Student: The target is a DUF1311 domain-containing protein from an unclassified Pseudomonas.

Target sequence: MRTLLLPLLLVATALLAEQDERACIDWLQRWQLELPAQFAGCAEEDDGAALYRVAAGQAEALEALLIRQFGMAPLEFRGSDWEPARPGYRRTADGEHRIVLHSTPTLANRREDWERLDFHLRISALPPS

Starting minibinder: SAYEELMALKPETEEDYLDFLIAAIDIYNDDPDLTPEEREILKKIIQEYQEKYRELKKRRAAQ

Backbone model:
């Protein structure tokens, strides 16, 4: 009877740790990074990425910042959406994260159209290694 | 015409859909010779092919 408490405690600790790793985190808030993007929850699928709606008219300024600060490639119109050929990356005490700015699907293929398009920011944690 | 040349294409692969969409959206936005009827047809085809293209990209990423 005495030896069963240690195994149960270890299992409970592992389950709590696993649930914490799946928590939906607003990374911009965690990092105190003030960008023109409003937190909109996390993706329901796959990586549980943090999702943000970009403030109207701010996508060009945000693109420039993400290129400069995080090495994201400039956005290109790729047949359906504006998206970067290479994501941005950020390494912090919280680990490494992938950062992507992209539009919603559109027929608007000129950068001058960006003022009237909806853009989203996506931040996902990379696996440790 | 640019429209007729475009409509003769039969995209099959992910790359074919991308090439079609780049050209088609340029024509849709910039071709002054499109009739209103051709514009409406092209818009519907673009939207359909954008969905197919996104589906093909998703399948490739899942493999």
């Amino acid at each position: 009877m005495r030896t069963l408490l240690l195994p149960l405690l270890l299992v409970a600790t592992a389950l709590l740790a696993e649930q914490d790793e799946r928590a939906c985190i607003d990374w911009l808030q965690r990092w105190q990074l003030e960008l023109p993007a409003q937190f909109a929850g996390c993706a329901e699928e796959d990586d549980g990425a943090a999702l943000y709606r970009v403030a109207a008219g701010q996508a060009e300024a945000l693109e420039a910042l993400l290129i400069r600060q995080f090495g994201m490639a400039p956005l290109e119109f790729r047949g359906s959406d504006w998206e970067p050929a290479r994501p941005g990356y950020r390494r912090t005490a919280d680990g490494e994260h992938r950062i992507v700015l992209h539009s919603t699907p559109t027929l608007a293929n000129r950068r001058e159209d960006w003022e009237r398009l909806d853009f989203h920011l996506r931040i996902s944690a990379l696996p440790p290694s | 015409s640019a429209y007729e040349e475009l409509m003769a294409l039969k995209p099959e692969t992910e790359e074919d859909y991308l090439d079609f969409l780049i050209a088609a959206i340029d024509i849709y936005n910039d071709d002054p010779d499109l009739t209103p009827e051709e514009r409406e047809i092209l818009k519907k085809i673009i939207q359909e092919y954008q969905e197919k293209y996104r589906e093909l990209k998703k399948r490739r990423a899942a493999q």

Tutor: Every structure and outcome here is computed, and none is measured.

Student: What does the binder mutation Arg54Asn do?

Tutor: Predicted binding is essentially unchanged. Arg54, on the binder's third helix, hydrogen-bonds to the target's Ser80 and rests against both it and Pro105. The shorter asparagine keeps only the hydrogen bond, so that packing seems dispensable. The starting design remains the template, the best so far.

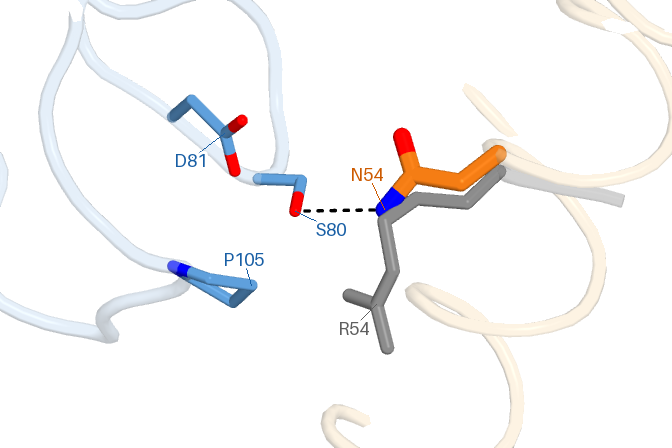
Arg54Asn near the target's Ser80, Asp81 and Pro105, with the old side chain gray, the new one orange and the target blue. Only one of the repeated predictions is pictured each time, with dashes for its possible hydrogen bonds; the text goes by what most predictions agree on, which may be fewer bonds.

Student: What about Ile22Met, Tyr28Ala, Lys43Glu and Ile46Met together?

Tutor: Predicted binding is much weaker. In the template, Tyr28 on the second helix and Ile46 on the third lie against the target's Leu107, while Ile22 and Lys43 hardly reach the target. Removing the tyrosine ring may hurt, but this candidate has no reliable pose to inspect.

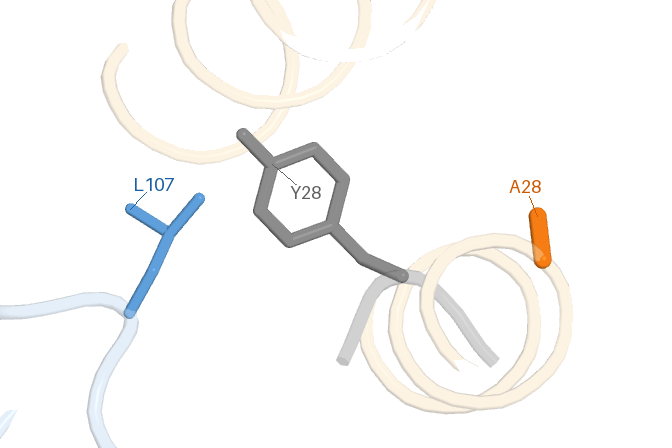
Tyr28Ala beside the target's Leu107, with the candidate overlaid on the template's pose.

Student: And Leu21Phe, Asp26Asn, Tyr28Leu and Ile46Met?

Tutor: These also make predicted binding far weaker. They alter Leu21, which sits against the target's Gly79, Asp26, which hydrogen-bonds to its Asn109, and the same two partners of its Leu107. The candidate's placement is uncertain, and no single mutation can be blamed.

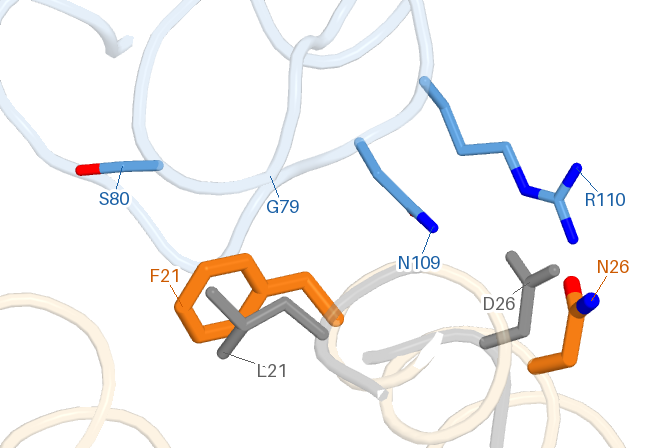
Leu21Phe and Asp26Asn overlaid on the template's pose, near the target's Gly79, Ser80, Asn109 and Arg110.

Student: How does Arg54Lys fare?

Tutor: It gives much weaker predicted binding. Lysine keeps the positive charge but loses the hydrogen bond, only grazing the target's Ser80 and Pro105. Elsewhere, the binder's Lys58 gains a salt bridge to the target's Glu45. These contacts don't readily explain so large a drop.

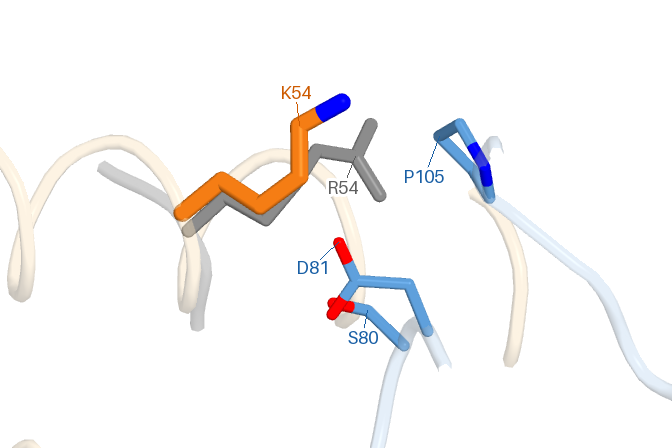
Arg54Lys with the target's Ser80, Asp81 and Pro105.

Student: What happens with Tyr28Met alone?

Tutor: Predicted binding becomes far weaker. Tyrosine presses against the target's Leu107, whereas methionine scarcely meets it. A broad, rigid ring probably covers that leucine better than a flexible chain can, which also fits the candidates carrying alanine or leucine here.

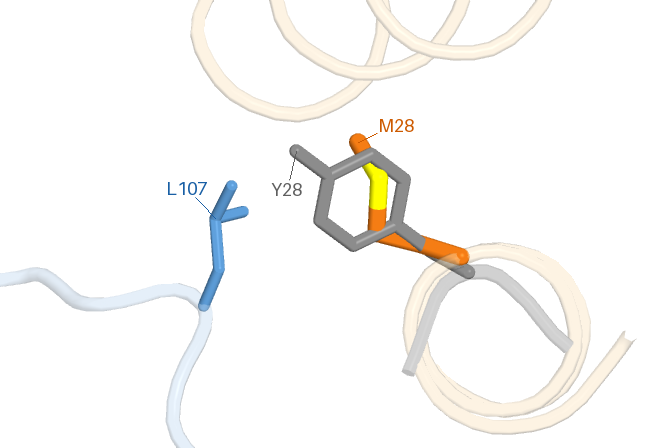
Tyr28Met next to the target's Leu107.

Student: And Ile46Leu?

Tutor: Predicted binding is stronger, and this candidate becomes the template. Both side chains touch the target's Leu107, and the binder's Ile22 now settles against the target's Arg78. Leucine branches farther from the backbone and favors helices, which may improve the fit in this setting.

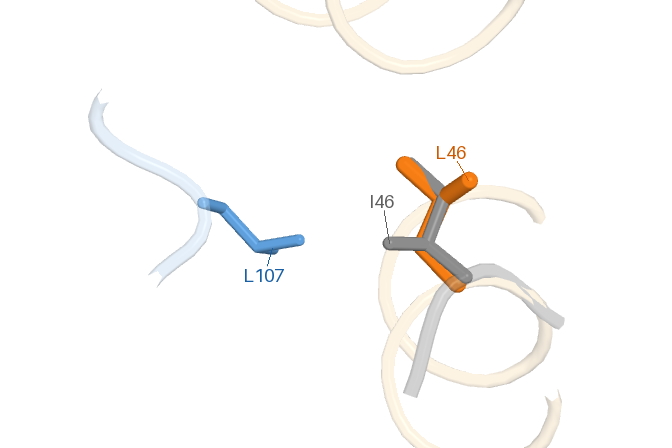
Ile46Leu beside the target's Leu107.

Student: What comes of Leu18Glu, Ile25Val, Gln47Leu and Tyr53Phe?

Tutor: Together they give stronger predicted binding, so all four join the template. Where Leu18 made only glancing contact, Glu18 forms a salt bridge with the target's Arg78. Leu47 and Phe53 lie against the target's Leu107 and Ser80 respectively, which their predecessors just brushed. Val25 keeps isoleucine's contacts with the target's Phe77, Leu107 and Asn109.

Elsewhere, the binder's Asp30 pairs with the target's Arg110, while Asp26 loses its hydrogen bond. Charge pairing and added nonpolar contact could both help, but their shares can't be separated.

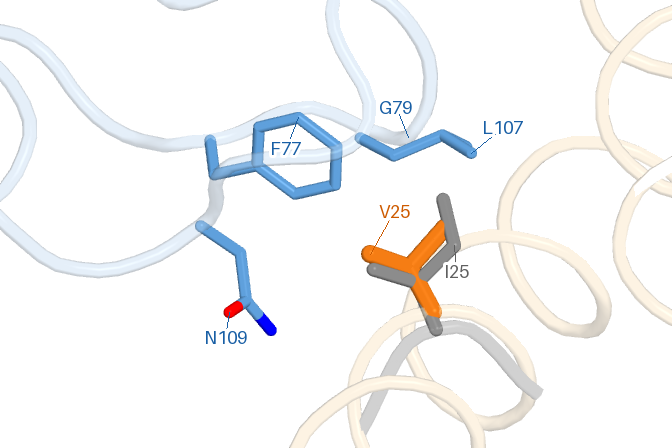
Ile25Val among the target's Phe77, Gly79, Leu107 and Asn109.

Student: How about Leu21Ile, Ile22Lys, Leu46Met and Leu47Phe?

Tutor: The candidate has far weaker predicted binding and no dependable pose. It replaces the leucine against the target's Gly79 and both leucines against its Leu107, and puts a positive charge near its Arg78. Poor fit or repulsion could be responsible.

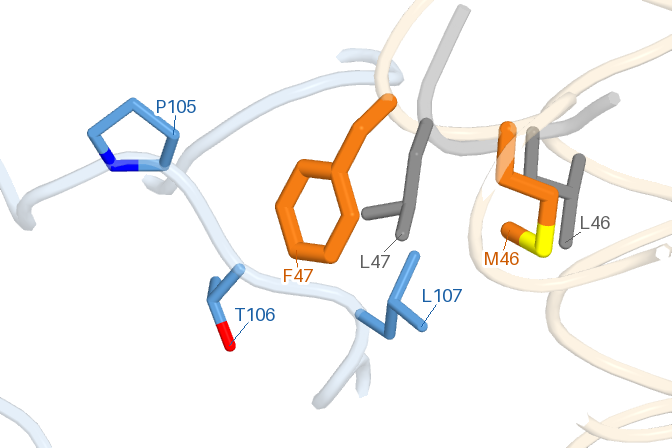
Leu47Phe and Leu46Met near the target's Pro105, Thr106 and Leu107.

Student: Take Asp16Glu, Lys43Glu, Leu46Ile and Arg54Gln.

Tutor: Predicted binding stays about level, so the template is kept. Position 16 has no lasting target contact either way. Glu43 moves against the target's Leu107, which Ile46 still touches. Gln54 keeps the hydrogen bond to the target's Ser80 but leaves Pro105, and Glu18 adds packing against the target's Arg78. Leucine's earlier advantage at 46 may depend on its surroundings, or be offset here.

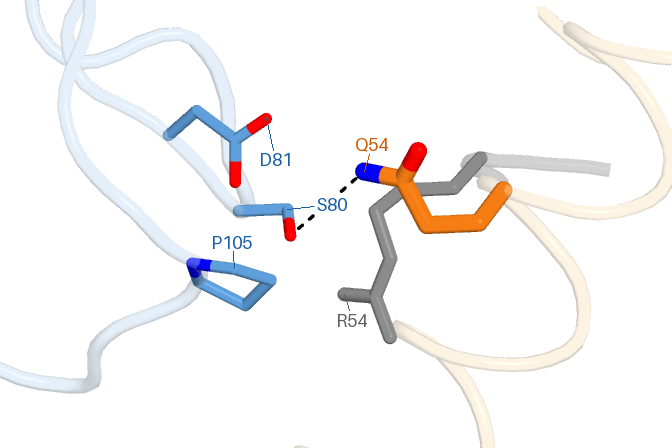
Arg54Gln near the target's Ser80, Asp81 and Pro105.

Student: What do Leu46Ile, Phe53Tyr, Lys57Arg and Lys58Arg do?

Tutor: They leave predicted binding much as it is, and aren't kept. These conservative swaps preserve their contacts: position 46 with the target's Leu107, the ring at 53 with its Ser80, and the positive charge at 57 with its Glu83. Position 58 still has no steady partner. The binder's Leu47 slips off Leu107, while Glu18 again leans on Arg78.

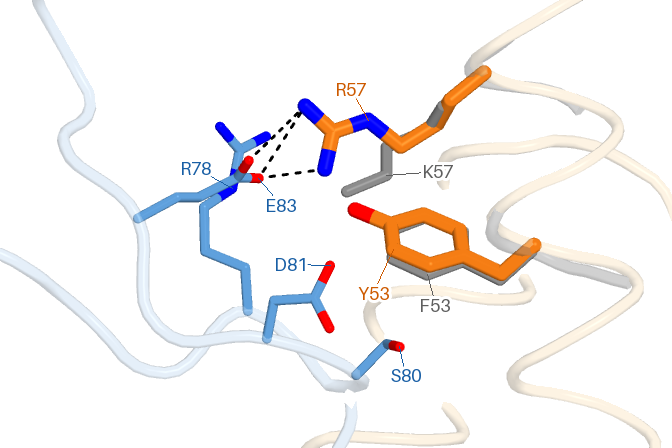
Phe53Tyr and Lys57Arg with the target's Arg78, Ser80, Asp81 and Glu83.

Student: And Glu18Lys, Leu21Tyr, Leu46Ala and Lys58Ile?

Tutor: Much weaker binding is predicted. Reversing the charge at 18 removes the salt bridge to the target's Arg78, and the binder shifts. Tyr21 hydrogen-bonds to the target's backbone at Gly79 and Ser80, Ala46 still reaches Leu107, and Ile58 finds no partner. Tyr28, Asn29 and Leu47 gain contacts, but Val25 loses its hold on the target's Phe77, Leu107 and Asn109. The new contacts apparently can't make up for those lost.

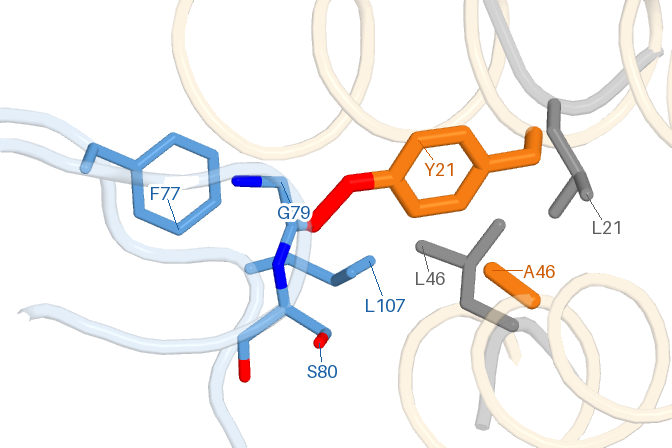
Leu21Tyr and Leu46Ala near the target's Phe77, Gly79, Ser80 and Leu107, with the old binder overlaid on the new pose.

Student: What does Arg54Ala do by itself?

Tutor: It makes little difference to predicted binding, and the template stands. Alanine gives up both the hydrogen bond to the target's Ser80 and the contact with Pro105. Neither seems necessary, so losing them is unlikely to be the whole explanation for the lysine result.

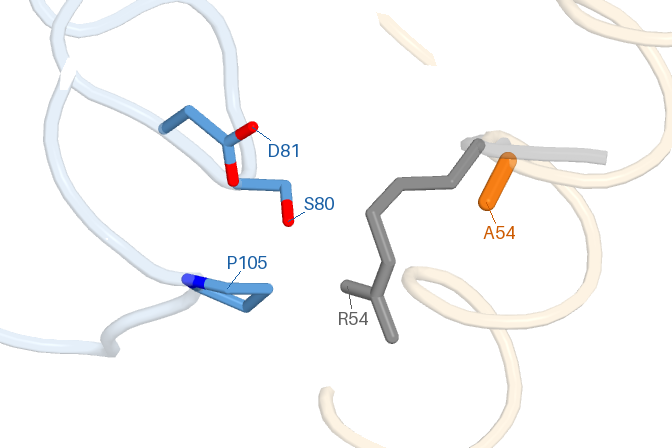
Arg54Ala beside the target's Ser80, Asp81 and Pro105.

Student: What about Asp33Glu, Leu46Ile, Glu51Pro and Arg54Gln?

Tutor: Predicted binding is again comparable, and the template stays. Positions 33, in a binder loop, and 51 make no steady target contact before or after, although proline usually strains a helix. Ile46 still meets the target's Leu107, but Leu47 loses it. Gln54 touches the target's Ser80 without a hydrogen bond, and Lys58 pairs with its Glu45.

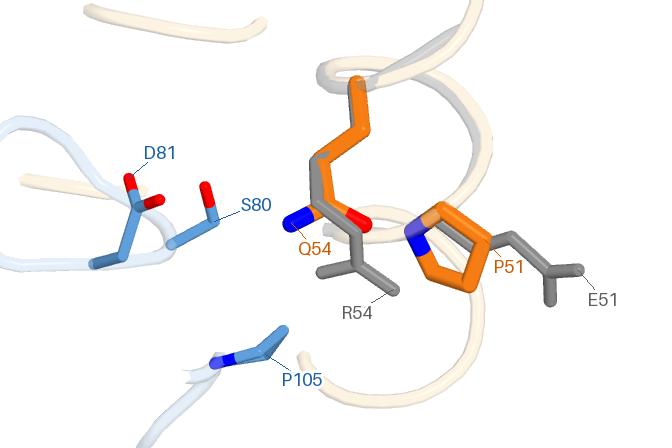
Arg54Gln and Glu51Pro with the target's Ser80, Asp81 and Pro105.

Student: How do Leu21Ala, Phe53Tyr, Arg54Ser and Lys57Tyr fare?

Tutor: Predicted binding is far weaker. The binder adopts a different pose, with Ala21 away from the target's Gly79 and Ser54 away from its Ser80. Both new tyrosines lie against the target's Arg53, and the salt bridge to its Glu83 is gone. Since other candidates tolerate Tyr53 and a small residue at 54, positions 21 and 57 are the likelier causes.

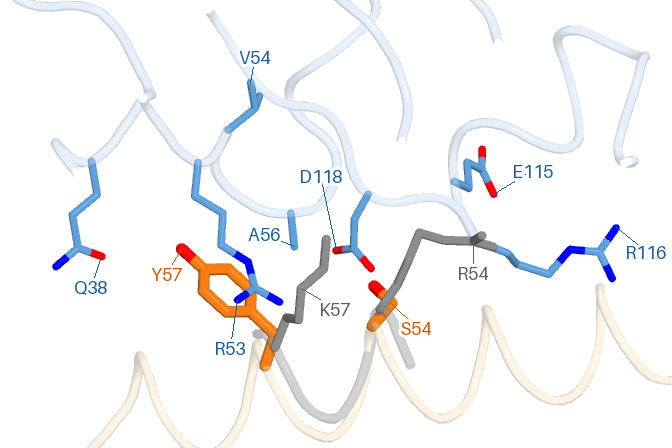
Lys57Tyr and Arg54Ser near the target's Arg53, Glu115, Arg116 and Asp118, with the old binder overlaid on the new pose.

Student: And Val25Leu?

Tutor: This yields much weaker predicted binding. Leucine touches the same target residues as valine, Phe77, Leu107 and Asn109, so the contacts alone don't explain it. Valine and the original isoleucine both branch right beside the backbone, and that shape may suit this spot better.

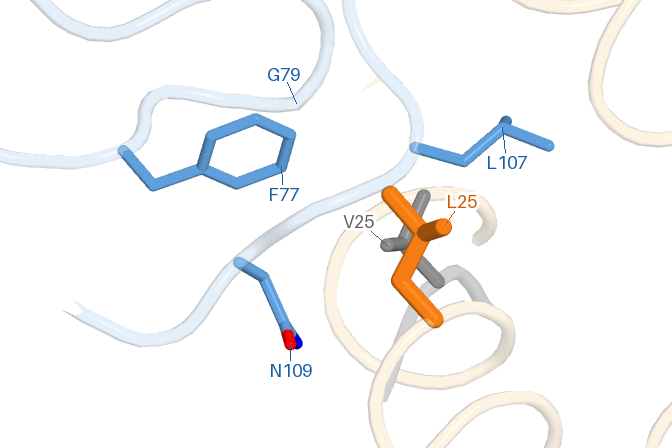
Val25Leu among the target's Phe77, Gly79, Leu107 and Asn109.

Student: What happens with Ile22Met, Leu46Val, Gln50Met and Phe53Trp?

Tutor: Predicted binding turns far weaker, and no clear pose emerges. Gln50 hydrogen-bonds to the target's backbone at Gly79 and Thr106, which methionine's side chain can't reproduce. That is a plausible cause, but the candidate also shrinks a partner of the target's Leu107, enlarges the ring against its Ser80 and alters the peripheral position 22.

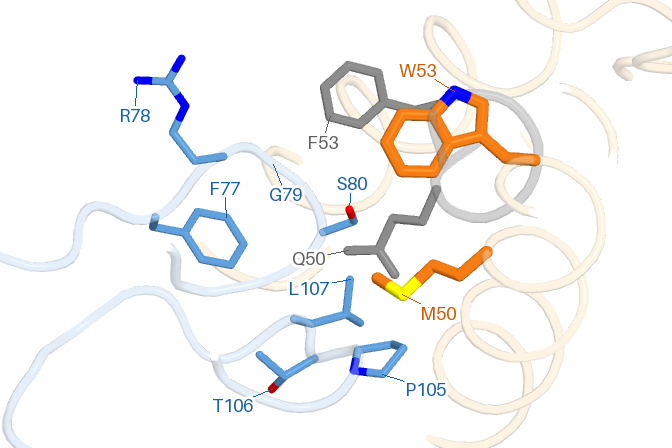
Gln50Met and Phe53Trp near the target's Phe77, Gly79, Ser80, Thr106 and Leu107.

Student: Which design is best overall?

Tutor: The template carrying Leu18Glu, Ile25Val, Ile46Leu, Gln47Leu and Tyr53Phe. Its predicted binding is much stronger than the starting design's, and its interface is modelled with confidence.

Final sequence: SAYEELMALKPETEEDYEDFLIAAVDIYNDDPDLTPEEREILKKILLEYQEKFRELKKRRAAQ

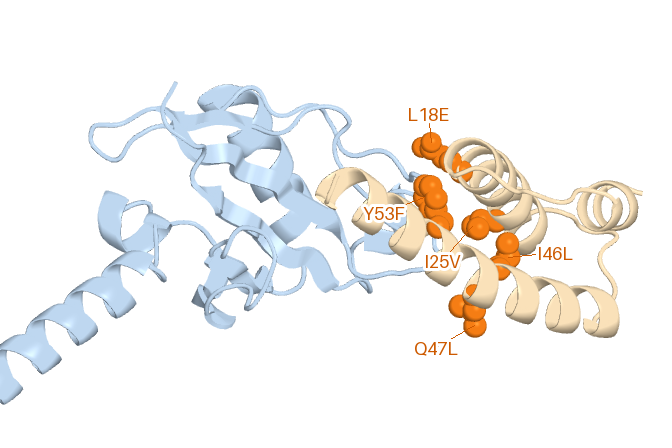
The final complex, with the target pale blue, the binder pale orange and side chains that differ from the start as orange spheres.

Student: So what does this target want from a binder?

Tutor: The predictions favor two helices lying against the target's loops around Gly79 and Leu107. They favor surrounding Leu107 with nonpolar surface: the binder's Tyr28 ring, valine or isoleucine at 25, leucine or isoleucine at 46 and, less certainly, Leu47. Leu21 covers the target's Gly79, and phenylalanine or tyrosine at 53 meets its Ser80.

The favored design also has polar side chains, Asn29 and Gln50, bonding to the target's loop backbone. Its charges are complementary, with Glu18 and Asp30 facing the target's Arg78 and Arg110, and Lys57, where arginine also serves, facing Glu83. These roles aren't tested singly.

Position 54 is fairly permissive, but the predictions argue against lysine there, leucine at 25 and methionine at 28. Replacing Leu21 or Gln50, or reversing the charge at 18, also looks risky, though that evidence comes only from combined mutations.